Designing a minibinder against a DUF2845 domain-containing protein

A valine sits at the heart of this site, on a strand with arginines close by on either side. The target is a DUF2845 domain-containing protein from Pseudomonadota, possibly just one domain of it, and the binder is a 65-residue helical minibinder. Nobody has measured binding here, so all structures and outcomes are computed predictions.

Target sequence: MNRLSRPIFLLGLLALISTASAMDLQRCNGRVLKLGDWASEAPRLCGAPFHVDRWQEIAYVDLDAHRSLRQRIEWNEAYFDLGEGSLLFRVRSRQGRIVAIDTLERRGGPAQPGDCSLAALKRSQSVGEVVHRCGLPAQRIDLGVALVDQRGHGEEAKDLRHQQWLYSAGGNETLVIELHEGRLVRAGLR

Starting binder: MKEESKNKIIEKIKILKKLPLSRSERERAADQIYEAIKELFMNYDDIEEKERSELLYGASDFAYR

Predicted complex (target, then binder):
């Protein structure tokens, strides 16, 4: 009796929340891209991404007290624009398999490139929005990696994609955009 | 004040780490944390590099564990 009322209310609330950004599938030209698909299916079904981030990390799997596997985990985040009326979206892959599909805030609408002002960037969150608004940077500067302790396996470098992107802003000024894990964390003119 | 804004971000991350969040909820919360960090960094240009790094890595550790 009481179990039916609790699960129903919880599922209803979770369903409303879970449909806000994360998706289990994405439609591209009448075809369906879904979690678990090979990462290569995304450009095949949805066309070329307008931006891709690739990085690696090291993970360990202990087999027993004396043996471990040291794995290189390949990550990919690809950003897509299907055009008129559609939201930008991001496809995240791990070891070549799609593990997340997320919609992004609408940018530019039809016929962009968008507004690359500091005010617009202050409202932007993802690197996809930065590329959609500002295009490709003239220069990318890697700000380094994190050293992460691997619980008895020493330290490994982890690429958090901490970067500065430089754009010409006119008047001999430079727009400097700082990114971390594919998110805009700072923008300013210099 | 700068210290209050910084402490609010740190405390929010601590609270969120304790919650059983779905993938969608975690991604949304990570976006909120990174947005707050961006506002802090754009409103204050005198935050020490160590503090910036701690905020960014705290956000990343929550988001991607």
């Amino acid at each position: 009796m009481n179990r039916l009322s609790r699960p129903i209310f919880l599922l209803g609330l979770l369903a409303l929340i879970s449909t806000a950004s994360a998706m289990d599938l994405q439609r591209c030209n009448g075809r369906v891209l879904k979690l678990g698909d090979w990462a290569s299916e995304a450009p095949r079904l949805c066309g070329a991404p307008f931006h891709v981030d690739r990085w690696q990390e090291i993970a360990y799997v202990d087999l027993d007290a004396h043996r471990s596997l040291r794995q290189r985990i390949e990550w990919n985040e690809a950003y897509f624009d299907l055009g008129e009326g559609s939201l930008l979206f991001r496809v995240r892959s791990r070891q070549g398999r799609i593990v997340a599909i997320d919609t992004l805030e609408r940018r530019g609408g039809p016929a962009q490139p968008g507004d690359c002002s500091l005010a617009a960037l202050k409202r932007s969150q993802s690197v996809g929005e930065v590329v959609h608004r500002c295009g490709l940077p003239a220069q990318r500067i890697d700000l380094g990696v994190a050293l992460v302790d691997q619980r008895g396996h020493g330290e490994e470098a982890k690429d958090l994609r901490h970067q500065q992107w430089l754009y010409s802003a006119g008047g001999n000024e430079t727009l400097v955009i700082e990114l971390h894990e594919g998110r805009l964390v700072r923008a300013g003119l210099r | 004040m700068k210290e209050e804004s910084k402490n609010k971000i740190i405390e929010k991350i601590k609270i969120l780490k304790k919650l059983p969040l779905s993938r969608s909820e975690r991604e949304r919360a990570a976006d909120q944390i990174y947005e707050a960090i961006k506002e802090l960094f754009m409103n204050y240009d005198d935050i020490e590099e160590k503090e910036r790094s701690e905020l960014l890595y705290g956000a990343s550790d929550f988001a991607y564990r």

At the start, the binder's second and third helices lie against that valine, the target's Val185, and nearby His180, Arg183 and Arg186. Every swap is made in the binder, on the best design so far.

The first step puts phenylalanine in place of Met42, which rests against the target's Lys122 and Ala187. Once it is in the sequence, predicted affinity is about unchanged. The ring adds the target's Arg186, but the binder shifts and its Glu27 loses a salt bridge, so gains and losses may cancel.

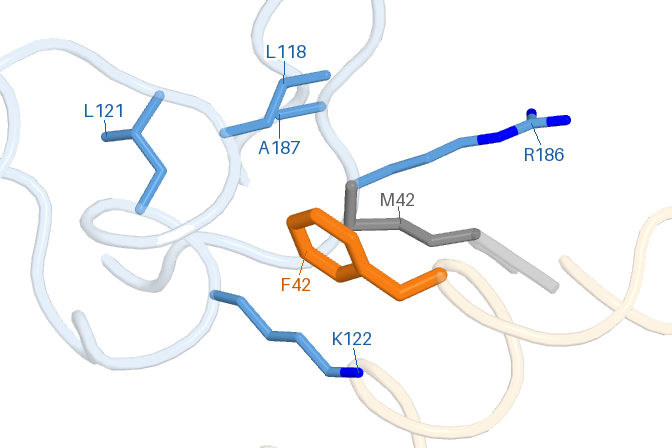
Phenylalanine in place of Met42 near Lys122, Arg186 and Ala187, with the old side chain gray, the new one orange and target residues blue. Each close-up shows one of several predicted models, with close polar atoms joined by dashes; a bond that most other predictions lack is treated as absent in the text.

Next come isoleucine in place of Arg52, which sits near the target's like-charged Arg186, and lysine in place of Asp61, which has no lasting contact. Judged against the starting design, the modelled hold is far looser. Ile52 only grazes Arg186, Lys61 stays clear of the target, and the binder moves. Removing an apparent repulsion brings no benefit in this pair, though either swap could be responsible.

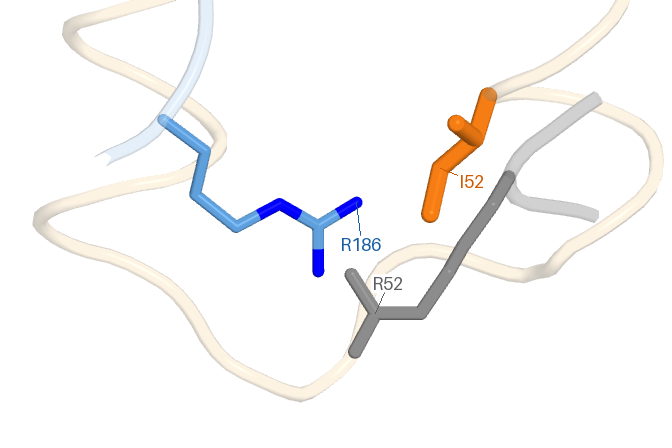
Isoleucine in place of Arg52, beside the target's Arg186.

Step three tries arginine in place of Glu27, which forms salt bridges with the target's Arg90, Arg92 and Arg183, and leucine in place of Ala30, which brushes Arg183. The predicted consequence for complex formation: little difference. Arg27 pairs with the target's Asp102, and Leu30 leans on Arg183. This patch carries both charges, which may let it accept either.

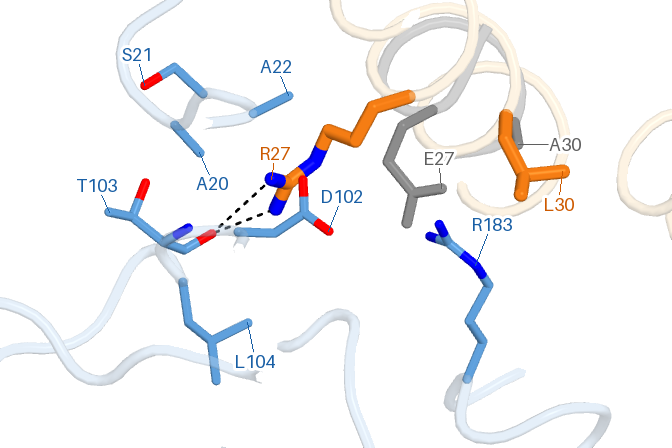
Arginine in place of Glu27 and leucine in place of Ala30, near the target's Asp102, Thr103 and Arg183.

Now take phenylalanine in place of Arg28, which touches the target's Ala20, and valine in place of Met42, next to Lys122 and Ala187. With both in, expected affinity is far lower. No reliable binding position emerges. Valine may be too short to reach its partners, but the new ring could equally be the problem.

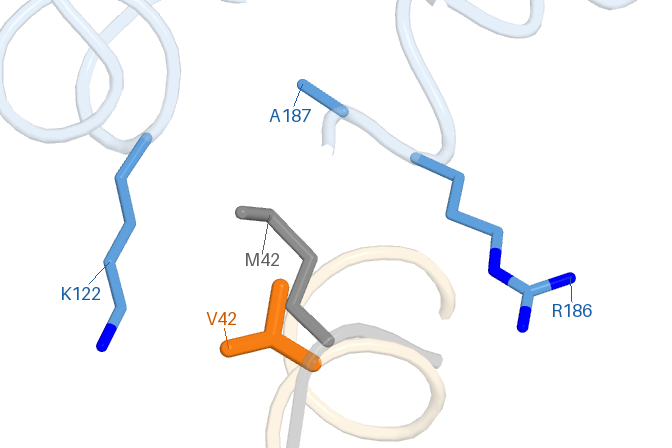
Valine in place of Met42, overlaid on the earlier pose near the target's Lys122, Arg186 and Ala187.

Step five puts serine in place of Glu27, the partner of the target's arginine cluster. The modelled hold is neither firmer nor looser. The binder shifts, and Ser27 hydrogen-bonds to the target's Arg92 and Asp102. The original salt bridges look dispensable, perhaps because exposed charges are already well satisfied by water.

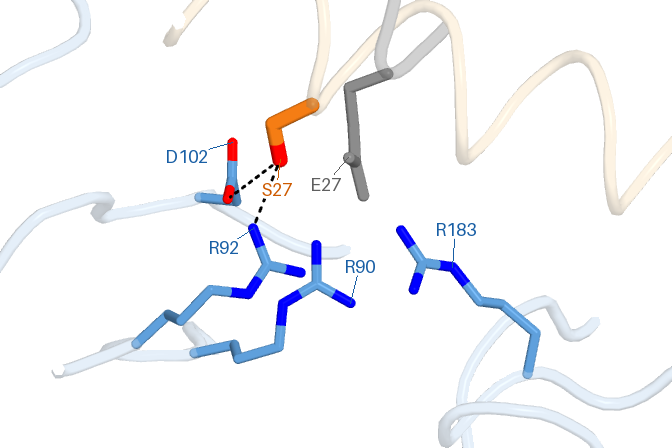
Serine in place of Glu27, among the target's Arg90, Arg92, Asp102 and Arg183.

Then glutamine goes in place of both Tyr34 and Phe41. Both rings cover the target's Val185, and Tyr34 also hydrogen-bonds to His180. The computed result is a large loss, with no dependable arrangement of the complex. Flexible polar amides probably cover a greasy valine poorly, though the two swaps cannot be separated.

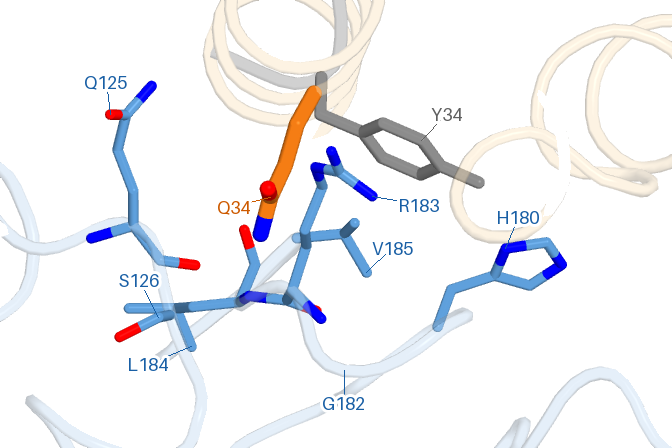
Glutamine in place of Tyr34, overlaid on the earlier pose near the target's His180, Arg183 and Val185.

Step seven brings arginine in place of Ile37, which skims the target's Val185, and leucine in place of Asp45, a loop residue with no regular partner. Predicted affinity ends up far lower, and the binder's placement is uncertain. A bulky charge beside the hydrophobic center is a plausible cause, as is a disturbed loop.

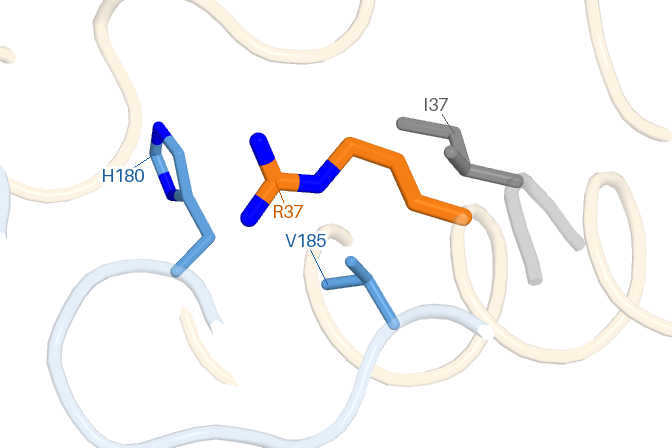
Arginine in place of Ile37, near the target's His180 and Val185.

Next is tyrosine alone in place of Arg52, the neighbor of the target's Arg186. Against the best design so far, still the original, the modelled hold is looser. Tyr52 hydrogen-bonds to the target's Glu178 and Arg186, but the binder shifts and its Phe41 comes off Val185. New edge contacts may not repay lost central packing.

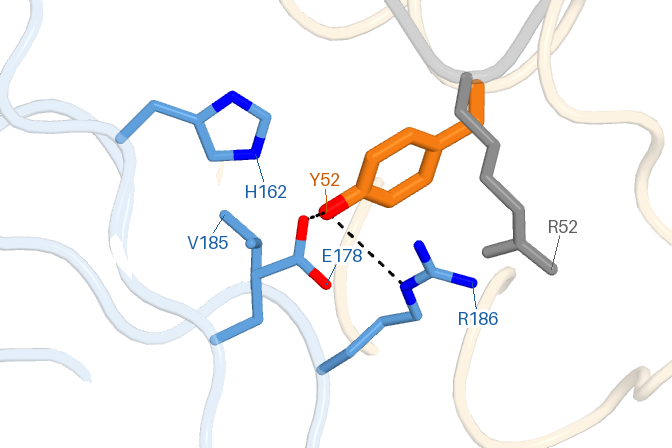
Tyrosine in place of Arg52, near the target's Glu178, Val185 and Arg186.

Step nine puts histidine in place of Tyr64, which lies against the target's Glu181 and hydrogen-bonds to Arg183. For complex formation, the prediction is a gain. His64 hydrogen-bonds to Glu181 and touches the target's Lys158, so a smaller polar side chain seems to suit this charged rim. The swap is kept.

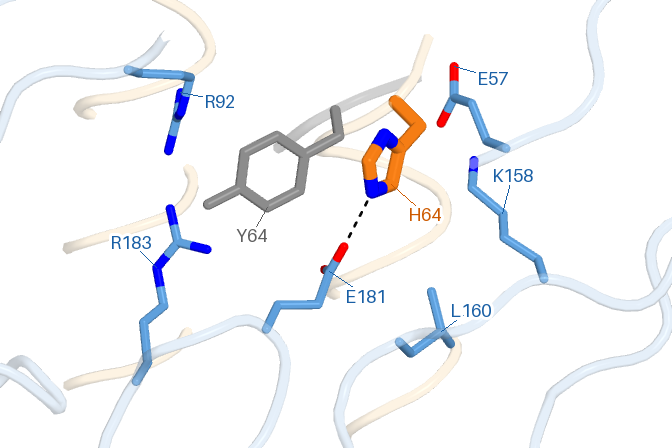
Histidine in place of Tyr64, near the target's Lys158, Glu181 and Arg183.

Glutamine then goes in place of both Glu25, which grazes the target's Ile17, and His64, the partner of Glu181. Expected affinity stays about level. Gln25 remains peripheral, while Gln64 hydrogen-bonds to the target's Lys158 and Glu181, suggesting that this bonding matters more than the ring. Histidine stays.

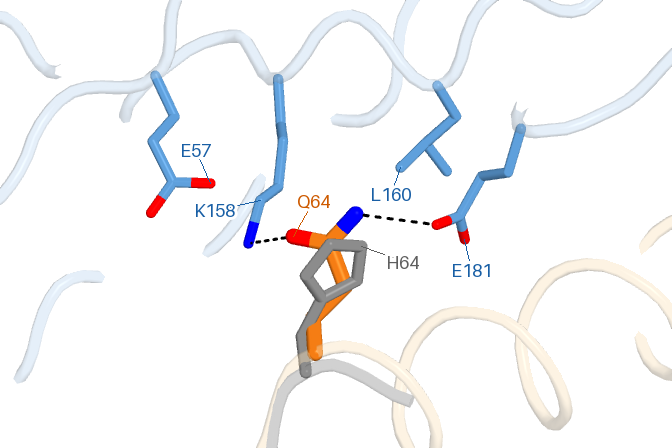
Glutamine in place of His64, near the target's Lys158 and Glu181.

Step eleven pairs phenylalanine in place of Tyr34, whose hydroxyl now bonds to the target's His180 and Glu181, with alanine in place of Leu56, which covers His180 and Val185. The modelled hold is far looser. Phe34 keeps its packing but loses those hydrogen bonds, and Ala56 cannot reach Val185. Either loss could account for the drop.

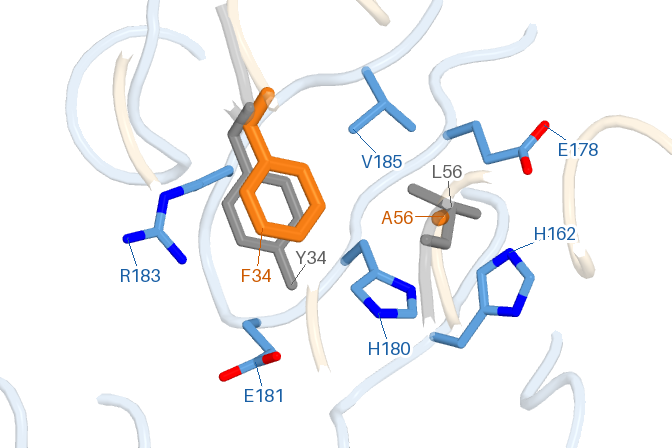
Phenylalanine in place of Tyr34 and alanine in place of Leu56, near the target's His180, Glu181 and Val185.

Step twelve returns to phenylalanine in place of Met42, against the target's Lys122 and Ala187, and adds glutamine in place of Gly58, which has no stable contact. The computed consequence is a gain, and both are kept. Phe42 again reaches Arg186, and the third helix picks up the target's Leu160 and His162. Gln58 stays off the target but may steady that helix, since glycine favors helices poorly. Phenylalanine alone was neutral on an earlier design, so the credit remains uncertain.

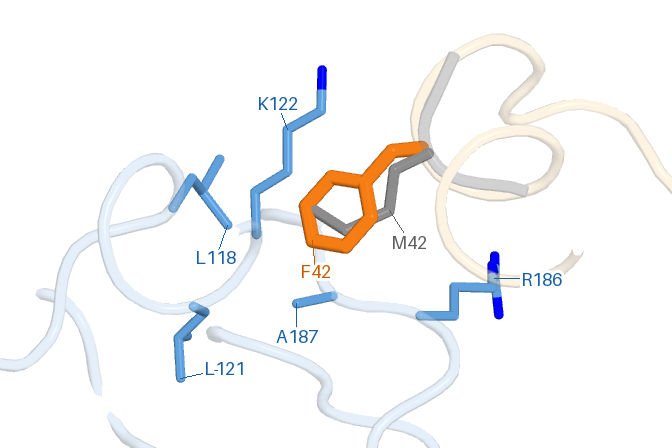
Phenylalanine in place of Met42, near the target's Lys122, Arg186 and Ala187.

Next come tyrosine in place of Glu49, which hardly reaches the target's Leu143, and alanine in place of Ser60, which touches Leu160 and hydrogen-bonds to Glu181. With these in, predicted affinity is higher, and both carry forward. Tyr49 lies against the target's Leu143 and His162 and bonds to the Leu143 backbone, while Ala60 nestles against Leu160 and Glu181. Better coverage of the leucines probably helps, though neither swap is tested alone.

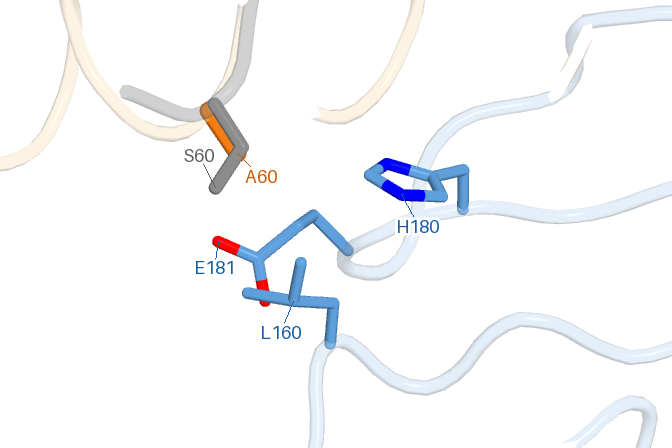
Alanine in place of Ser60, near the target's Leu160, His180 and Glu181.

Step fourteen puts lysine in place of Glu39, which forms a salt bridge with the target's Lys122. Judged against the best design so far, the modelled hold is much the same. Lys39 finds no regular partner, so that bridge apparently contributes little. Glutamate stays.

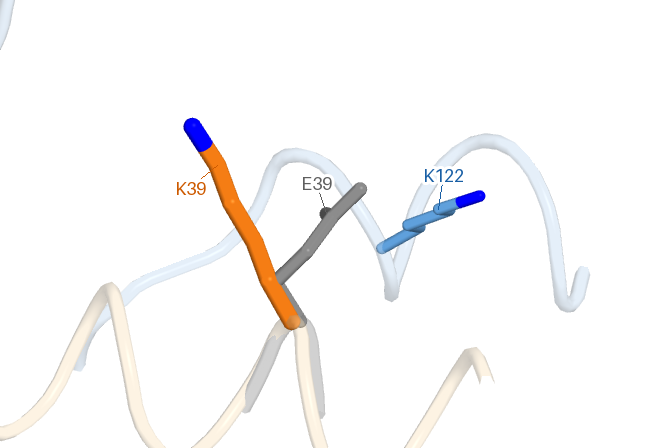
Lysine in place of Glu39, beside the target's Lys122.

Then we have aspartate in place of Phe42, which contacts the target's Lys122, Arg186 and Ala187, and lysine in place of Arg52, which now bridges to Glu178 and lies along Arg186. The prediction is a large loss, with no trustworthy pose. Despite the positive neighbors, position 42 may need nonpolar bulk more than an opposite charge, although Lys52 could also be responsible.

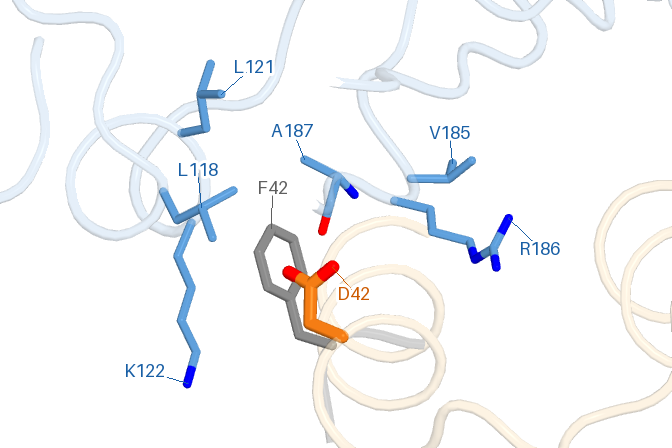
Aspartate in place of Phe42, overlaid on the earlier pose near the target's Lys122, Arg186 and Ala187.

Step sixteen puts isoleucine in place of Leu16, a first-helix residue touching the target's Leu14. Expected affinity is lower. That contact disappears, and the binder's Tyr49 stops packing against the target's Leu143. Isoleucine branches closer to the backbone and may fit less well, though the contacts do not explain the distant change.

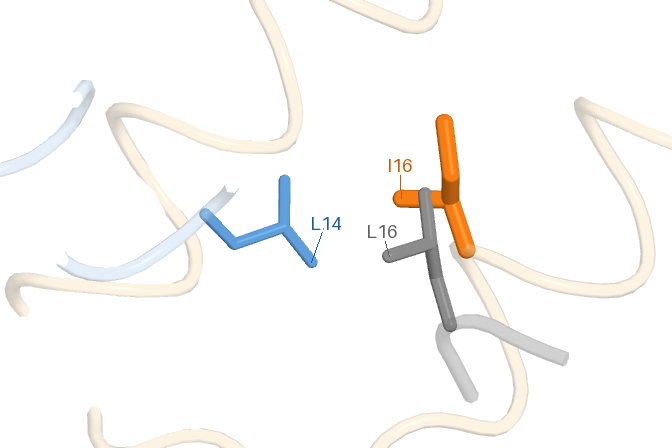
Isoleucine in place of Leu16 near the target's Leu14, with the old binder overlaid on the new pose.

Step seventeen combines valine in place of Ile15, which has no lasting contact, with tryptophan in place of Arg52, the partner of the target's Glu178 and Arg186. The modelled hold is far looser. Trp52 trades those partners for His162, the binder shifts, and its Tyr49 loses the target's Leu143. The large ring is the likelier cause, though it is not isolated.

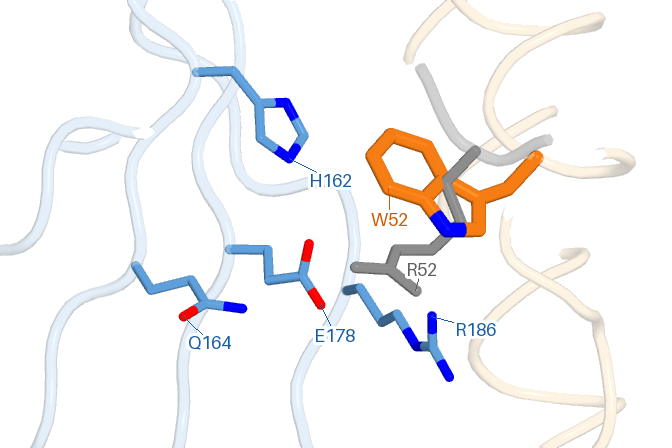
Tryptophan in place of Arg52, near the target's His162, Glu178 and Arg186.

The best design overall comes from step thirteen and carries Phe42, Tyr49, Gln58, Ala60 and His64. It is predicted to bind far better than the start, with a confidently modelled interface.

Final binder: MKEESKNKIIEKIKILKKLPLSRSERERAADQIYEAIKELFFNYDDIEYKERSELLYQAADFAHR

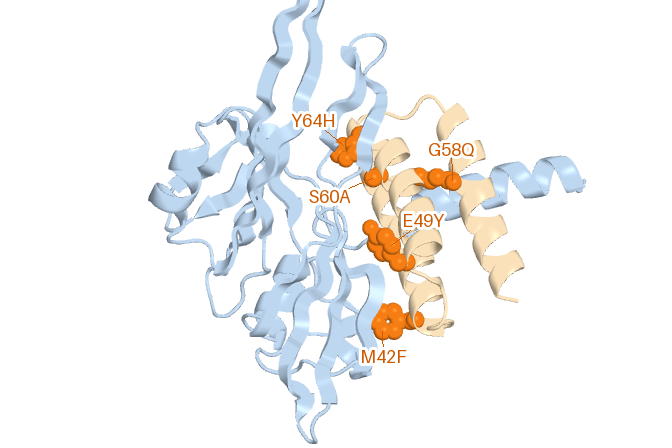
The whole final complex, with the target pale blue, the binder pale orange and side chains that differ from the start as orange spheres.

The predictions favor a hydrophobic center, with the binder's Tyr34, Phe41 and Leu56 over the target's Val185 and Tyr34 hydrogen-bonded to His180. The binder's Lys38 bonds to the target's backbone alongside, though no swap tests it. Around that center, they favor a large nonpolar side chain at binder position 42, tyrosine at 49, alanine at 60, glutamine at 58, leucine at 16 and a modest hydrogen-bonding residue at 64. Arginine is best left at 52, since every variant replacing it fares worse, while charge at 27 and 39 seems negotiable. The things to avoid, mostly inferred from paired swaps, are polar or shortened side chains over the target's Val185, a small residue at binder position 42, and edge contacts gained at the expense of central packing.